Mutating a minibinder against a Deinococcus CobQ/CobB/MinD/ParA domain protein

The target, a CobQ/CobB/MinD/ParA nucleotide binding domain-containing protein from Deinococcus peraridilitoris: MCHNELMVISLTSKKGGCGKTTSAIHLSALLARHGKTLLIDMDDAKHSISWKARGGEQLPFTVTDYGGSLRLARSHEHFVIDQKGGLTGDGIIDAYNDADVLVVPAIVEMMTLESMLQTADAIKTVDPTLAKLRALFVQTTPHNKRLVEEARREIEELGVKTIRQTVRHTEDFKHAVNSGKLASNMGKYGRLGWYDYERVFDELRLAAPAGAL

The starting minibinder, 93 residues long: MSDLEKIDKIVDKVVELMEKGKKKEVIAYFLKSLKTIKNAEELIELLQRLVDKEEEVEFKQYEYVLSSIVINIQRLLRKFEKEEEEKEKKEKK

Here is the predicted structure of the unmutated complex.
């Protein structure tokens, strides 16, 4: 049912190139199935804006930077925030407080426990349960699967919840970026990558505050 | 103080704090100020005044703050809309 429909998904990462924009785009498309969705691109690189410019109406959501977000707020039901890279301290806390779920995409070869601990520690000052924080492993392969599960256990020992579904590596995400389309519009492996995001989105909906089920 | 005067004061203070570079204070002040907003009509007026100021002042260096303002306005607006829906269901015309 769509009557309690406001959903805010925020994405942050300490480093560029960790799948933040790809996740923002695909989660926005999935959220748009449930109502008019605004992706607010707060990253200095503006990759979400560039992706939308290439894709136009083929992407079923609106993308804006901060300069248009106030004007567009009333006309949209759901929000995805592609946060400025390298948020620290108070910025992380505010992103967490504003969101229904704060997603940290990570490529396991690039992730450090220290970075995740810093994020978790900042949030614990306002929510010791980390209830809205989720780590998402992206660019997974059969080769790094064991490393991903080891990293999952380690960050879960810190109290950080992880999304069970991972997002596989496929060149079709690169093709999607280059064409301004969704992975679902690419070949077989793009459709499998899209399926991964569908399952991620299902988990994020279950993570939303109680009473909306 | 009139509802319009209250809204003008909120906007002026938000702009003042933004111009002084006091990002944490902007968010804290804004969240406190939202507690004084009584209904959707006042909230829509507050939003419109902020939109007008954004066009005048160019808030580029405050992008994070603007995102937080947008989200908190939208959450409160949805709360008011739900309250009106529940009130209408309970009241018989």
């Amino acid at each position: 049912m769509c009557h309690n429909e406001l959903m805010v998904i925020s994405l942050t990462s300490k480093k560029g190139g960790c799948g933040k924009t790809t996740s923002a785009i695909h989660l926005s498309a999935l959220l748009a199935r449930h109502g008019k969705t605004l992706l607010i691109d707060m990253d200095d690189a503006k990759h979400s804006i560039s992706w939308k410019a290439r894709g136009g109406e083929q992407l079923p959501f609106t993308v804006t930077d901060y300069g248009g977000s106030l004007r567009l707020a009333r006309s949209h039901e759901h929000f995805v925030i592609d946060q400025k890279g390298g948020l620290t301290g108070d910025g992380i806390i505010d992103a967490y407080n504003d969101a229904d779920v704060l997603v940290v995409p990570a490529i396991v070869e690039m992730m450090t426990l220290e970075s995740m601990l810093q994020t978790a520690d900042a949030i614990k000052t306002v929510d010791p349960t980390l209830a809205k924080l989720r780590a998402l492993f992206v660019q997974t392969t059969p080769h790094n699967k064991r490393l991903v599960e080891e990293a999952r256990r380690e960050i879960e020992e810190l109290g950080v919840k992880t999304i069970r579904q991972t997002v596989r590596h496929t060149e079709d995400f690169k093709h999607a970026v280059n064409s301004g389309k969704l992975a679902s519009n690419m070949g077989k492996y793009g459709r499998l990558g899209w399926y991964d995001y569908e399952r991620v989105f299902d988990e994020l909906r279950l993570a939303a505050p109680a009473g909306a089920l | 103080m009139s509802d319009l005067e209250k809204i003008d004061k909120i906007v002026d203070k938000v702009v003042e704090l933004m111009e002084k570079g006091k990002k944490k204070e902007v968010i804290a002040y804004f969240l406190k100020s939202l507690k004084t907003i009584k209904n959707a009509e006042e909230l829509i007026e507050l939003l419109q005044r902020l939109v007008d100021k954004e066009e005048e002042v160019e808030f580029k260096q405050y992008e994070y703050v603007l995102s937080s303002i947008v989200i908190n306005i939208q959450r409160l607006l949805r709360k008011f809309e739900k309250e009106e829906e529940e009130k209408e269901k309970k009241e018989k015309k």

The target site includes a helical stretch from Tyr66 to Arg74, nonpolar strand residues such as Val8, Phe79 and Ile81, and the acidic Asp90, Asp94, Asp98 and Asp100. The binder meets it mainly with helices 3 and 4. All structures and binding effects here are computed predictions, not laboratory measurements. Each step mutates the baseline, meaning the best design so far, and is compared with it.

Step 1. Q: What does V70T, in binder helix 4, do? A: It is predicted to bind better and becomes the baseline. Val70 rests against target Leu70, whereas Thr70 hydrogen-bonds to that residue's backbone and to target Ser69. Threonine is about the size of valine, so it probably supplies a polar partner without crowding the site.

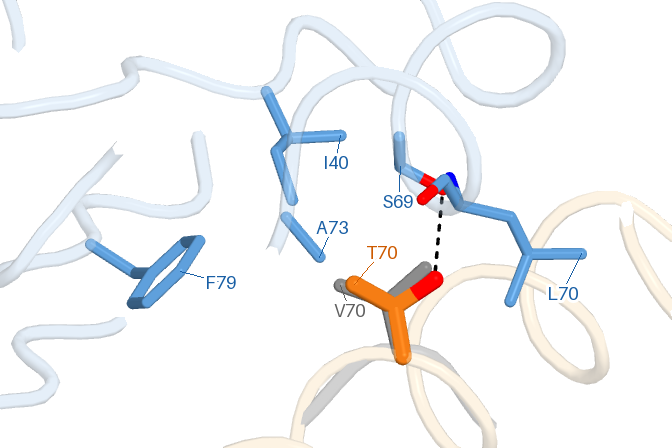
V70T near target Ser69 and Leu70, with the old side chain gray, the new one orange and target residues blue. In every panel, a dashed line is a polar contact in that particular model; only those that persist from model to model count as bonds in the text.

Step 2. Q: How does L47M, in helix 3, fare? A: Predicted binding is essentially unchanged, so the baseline keeps Leu47. Both side chains lie against target Leu70 and Arg74. The flexible methionine also reaches target Ala73, to no evident benefit.

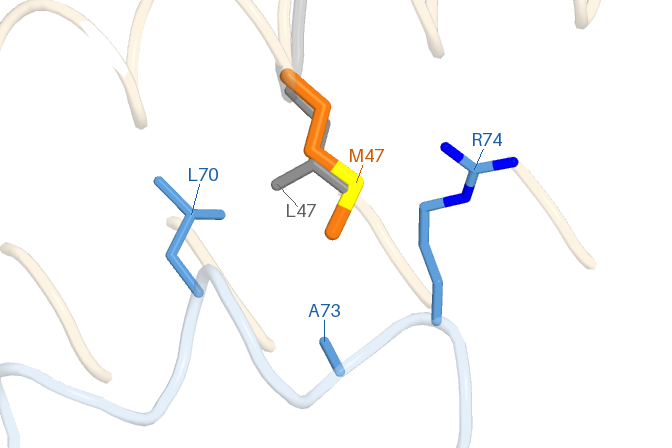
L47M beside target Leu70, Ala73 and Arg74.

Step 3. Q: What follows from I69F/R75A in helix 4? A: The pair underperforms badly in silico and is dropped. Binder position 69 only grazes target Leu70 with either side chain. Arg75, however, contacts target Leu6, hydrogen-bonds to the Asp98 backbone and forms a salt bridge with Asp100, while alanine merely brushes Leu6. That loss is the likelier cause, though the mutations are not tested separately.

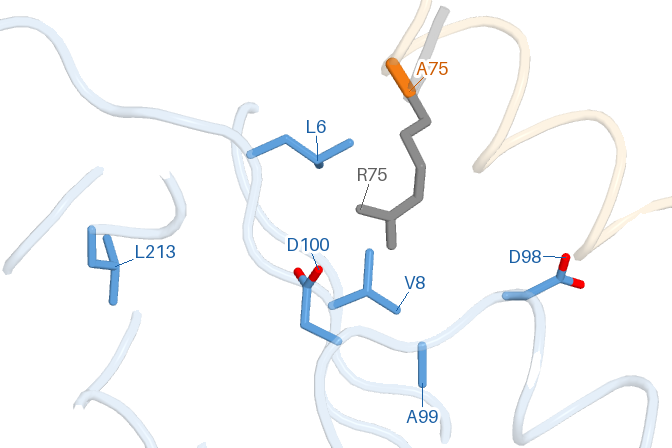
R75A with target Leu6, Asp98 and Asp100.

Step 4. Q: And E54Q/R78E, in helices 3 and 4? A: Together they are predicted to stabilize the complex, and both are carried forward. Glu54 simply touches target Gly67, but Gln54, whose amide can donate a hydrogen bond, bonds to its backbone. Glu78 keeps the arginine's contact with target Leu6 and adds a hydrogen bond to that backbone. Either mutation, or both, could be responsible.

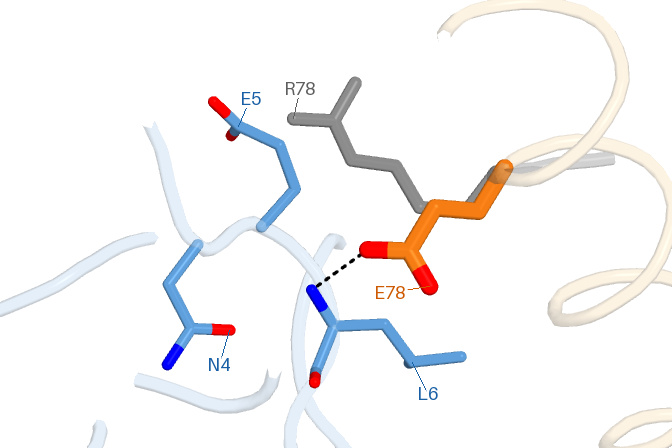
R78E beside target Asn4, Glu5 and Leu6.

Step 5. Q: What happens with T70I? A: It is predicted to bind far worse, and Thr70 stays. Isoleucine sits against target Leu70 and Ala73 but has no hydroxyl for the bonds to Ser69 and the Leu70 backbone. Elsewhere, binder Gln54 loses its hydrogen bond, while binder Glu55 gains a salt bridge with target Arg71. The new contacts apparently cannot replace the lost bonds.

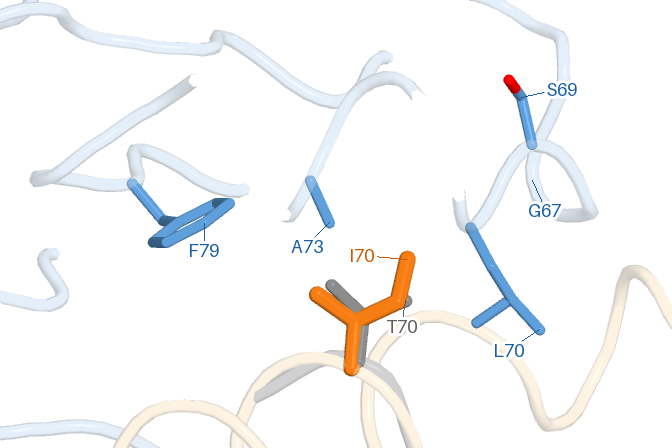
T70I among target Ser69, Leu70 and Ala73.

Step 6. Q: What about K24V/R75Q, in helices 2 and 4? A: This variant underperforms by a wide margin in silico and is discarded. In the baseline, Lys24 and Arg75 form salt bridges with target Asp90 and Asp100, respectively. The variant cannot be placed reliably on the target, so its contacts are unknown. Removing positive charges that face acidic residues is a plausible explanation.

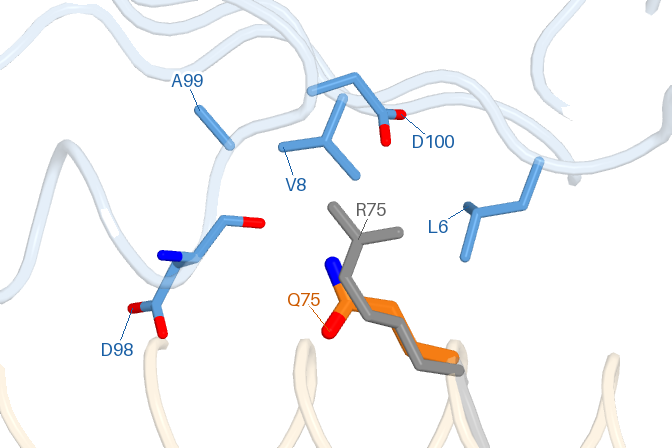
R75Q, overlaid on the earlier design's pose, near target Leu6, Asp98 and Asp100.

Step 7. Q: How does helix 3 take L47F/Q54D? A: The pair is predicted to destabilize the complex greatly, so the baseline stands. Phe47 touches target Leu70 and Arg74, as leucine does. Asp54, shorter than glutamine and lacking its donor group, loses the bond to target Gly67. Binder Thr70 also loses its bond to the target backbone, although binder Tyr64 gains backbone partners at target Asp94 and Ala95. Neither mutation can be blamed alone.

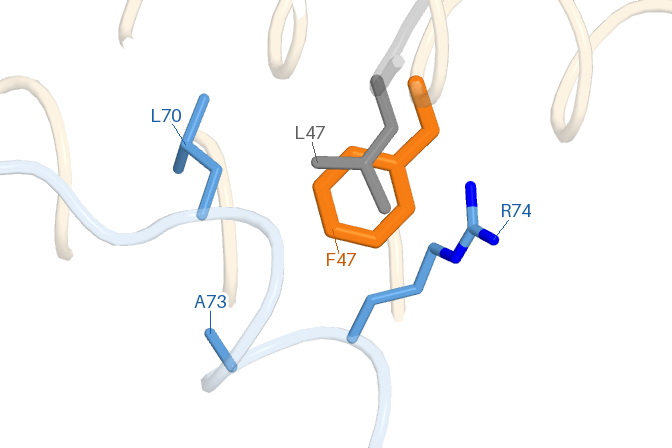
L47F with target Leu70, Ala73 and Arg74.

Step 8. Q: What comes of S67T/T70Y in helix 4? A: Much worse binding is predicted, and neither is kept. Binder position 67 trades target Met42 for Ile40. Tyr70 spreads across target Leu70, Ala73, Arg74 and Phe79 without the threonine's hydrogen bonds. The binder shifts, perhaps to accommodate the ring, and its Gln54 lets go of target Gly67.

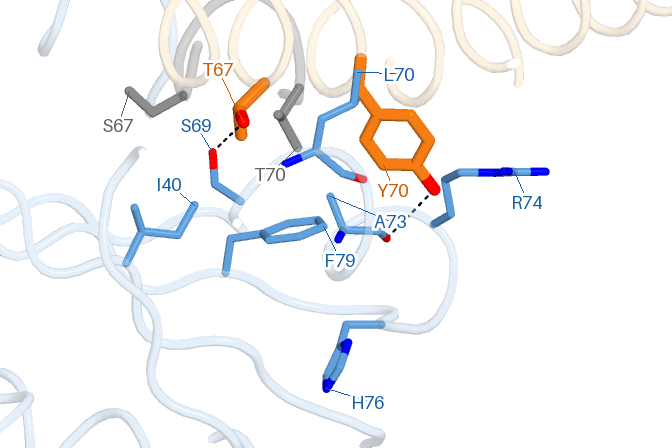
S67T/T70Y among target Ile40, Leu70, Ala73, Arg74 and Phe79.

Step 9. Q: What is the effect of Q48D in helix 3? A: It performs about the same in silico and is not adopted. Gln48 has no lasting contact with the target, and Asp48 only skims target Arg74, probably too loosely for the opposite charges to matter.

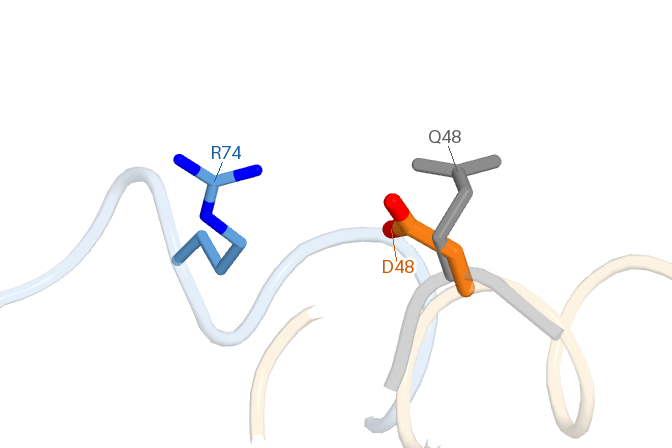
Q48D and target Arg74.

Step 10. Q: Where does L66M/S68D, in helix 4, lead? A: It is predicted to bind much worse and is set aside. In the baseline, Leu66 leans on target Tyr66 and Ser68 hydrogen-bonds to target Asp98. No trustworthy arrangement emerges for the variant, so repulsion between binder Asp68 and target Asp98 is only an inference, and the methionine may contribute.

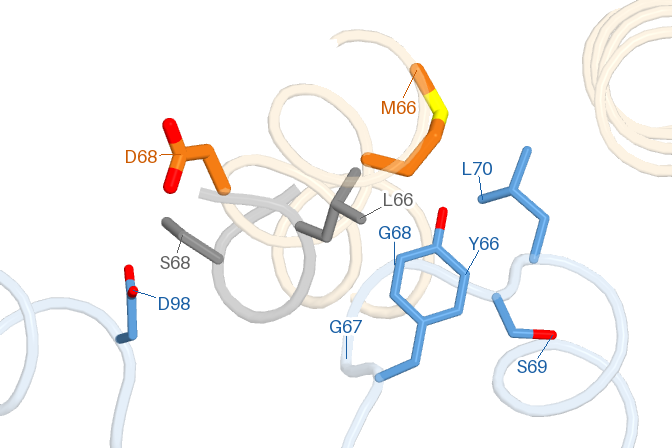
L66M/S68D with target Tyr66 and Asp98.

Step 11. Q: What of K60N/S68Y, in a loop and helix 4? A: Strong destabilization of the complex is predicted, and the baseline holds. Binder position 60 scarcely reaches target Tyr66 before or after. Tyr68 presses against target Asp98 but loses the serine's hydrogen bond. Together with step 10, this suggests that position 68 suits a small donor, although neither step isolates it.

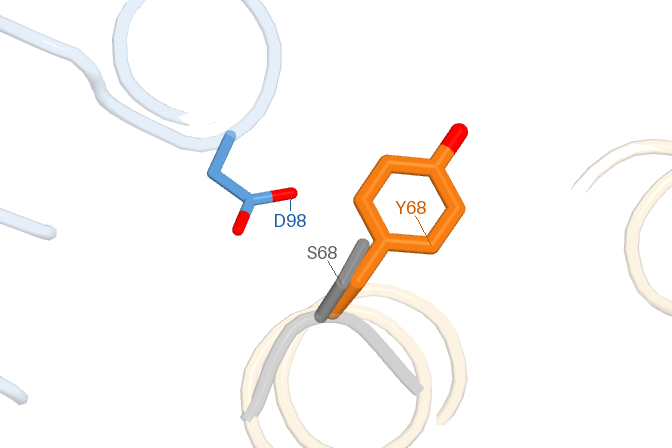
S68Y beside target Asp98.

Step 12. Q: How does N72D, in helix 4, compare? A: In silico it underperforms severely, so Asn72 remains. Asparagine hydrogen-bonds to target Asp98, whereas aspartate puts a negative charge beside that carboxylate. Since the shape hardly changes, the likely cause is a bond giving way to repulsion.

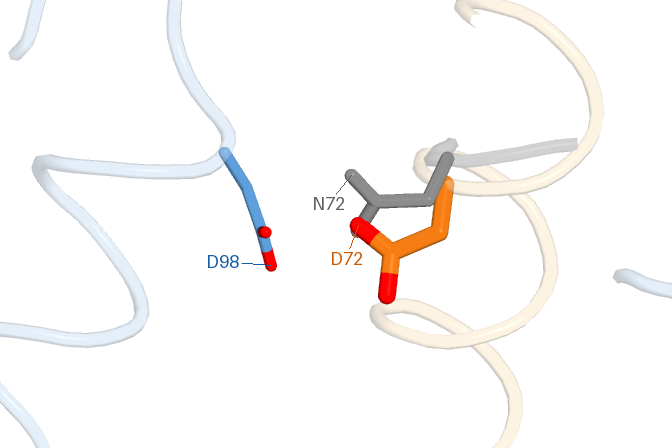
N72D beside target Asp98.

Step 13. Q: What does E86D, late in helix 4, bring? A: Predicted binding stays level, and Glu86 is retained. Neither side chain makes sustained contact with the target, and the charge is the same.

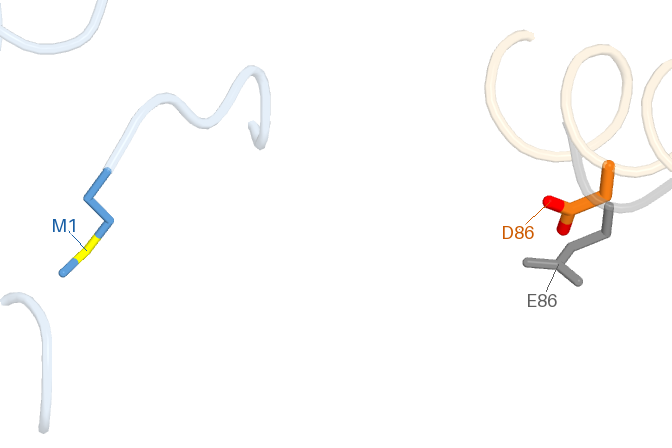
E86D and target Met1.

Step 14. Q: And Q74M, also in helix 4? A: It outperforms the baseline in silico and replaces it. Gln74 touches target Ala73 and Phe79 and hydrogen-bonds to the Ala73 backbone. Met74 gives up that bond, keeps both neighbours and adds target Arg74. A flexible nonpolar chain seems to suit this largely hydrophobic spot better than an amide, which is costly to remove from water.

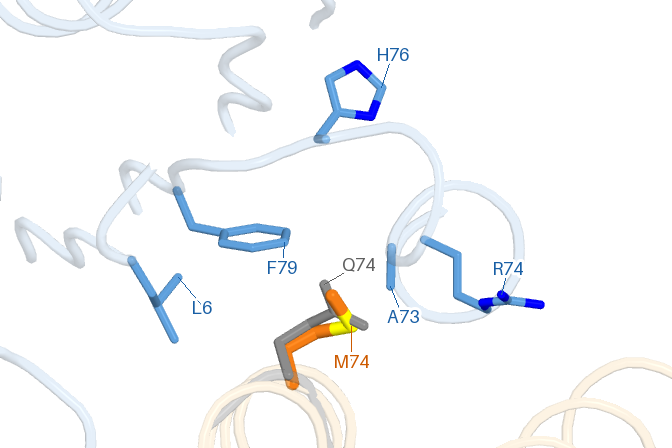
Q74M among target Ala73, Arg74 and Phe79.

Step 15. Q: What results from S67P in helix 4? A: It is predicted to bind about as well, and Ser67 stays. Proline keeps the contacts with target Ile40 and Met42 and adds Tyr66. Meanwhile, binder Leu66 moves from target Tyr66 to Leu70, and Met74 loses target Arg74. Proline often strains a helix, but here gains and losses may cancel.

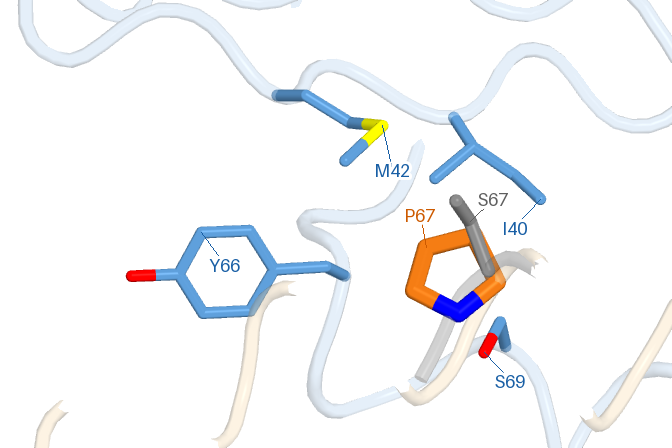
S67P near target Ile40, Met42 and Tyr66.

The best design overall comes from step 14. It carries E54Q/V70T/Q74M/R78E and is predicted to bind far better than the start, with a confidently modelled interface.

Its sequence: MSDLEKIDKIVDKVVELMEKGKKKEVIAYFLKSLKTIKNAEELIELLQRLVDKQEEVEFKQYEYVLSSITINIMRLLEKFEKEEEEKEKKEKK

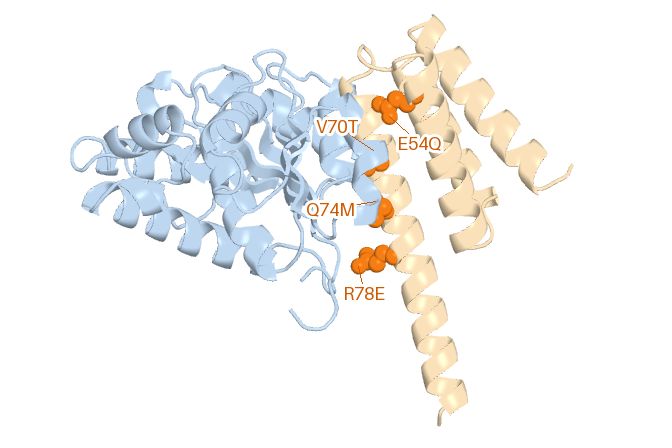
The final complex, with the target pale blue, the binder pale orange and side chains that differ from the start as orange spheres.

What does this target want from a binder? The predictions favor an interface carried by helix 4, with a nonpolar centre: binder Ile71 against target Val8, Phe79 and Ile81, and Met74 against target Ala73, Arg74 and Phe79. Binder Ile44, Leu47 and Val51 add packing from helix 3. Position 70 does best with a small hydroxyl-bearing threonine, which bonds to target Ser69 and the Leu70 backbone.

Along the acidic side, the predictions favor neutral donors, Ser68 and Asn72, facing target Asp98, and positive charges, Lys24 and Arg75, facing target Asp90 and Asp100. Of these, only Asn72 is tested alone. Binder Gln54 and Glu78, which bond to the target backbone, are favored as a pair. The changes to avoid, by these predictions, are a negative charge beside target Asp98, a larger or nonpolar side chain at binder position 70 and, probably, the loss of Arg75.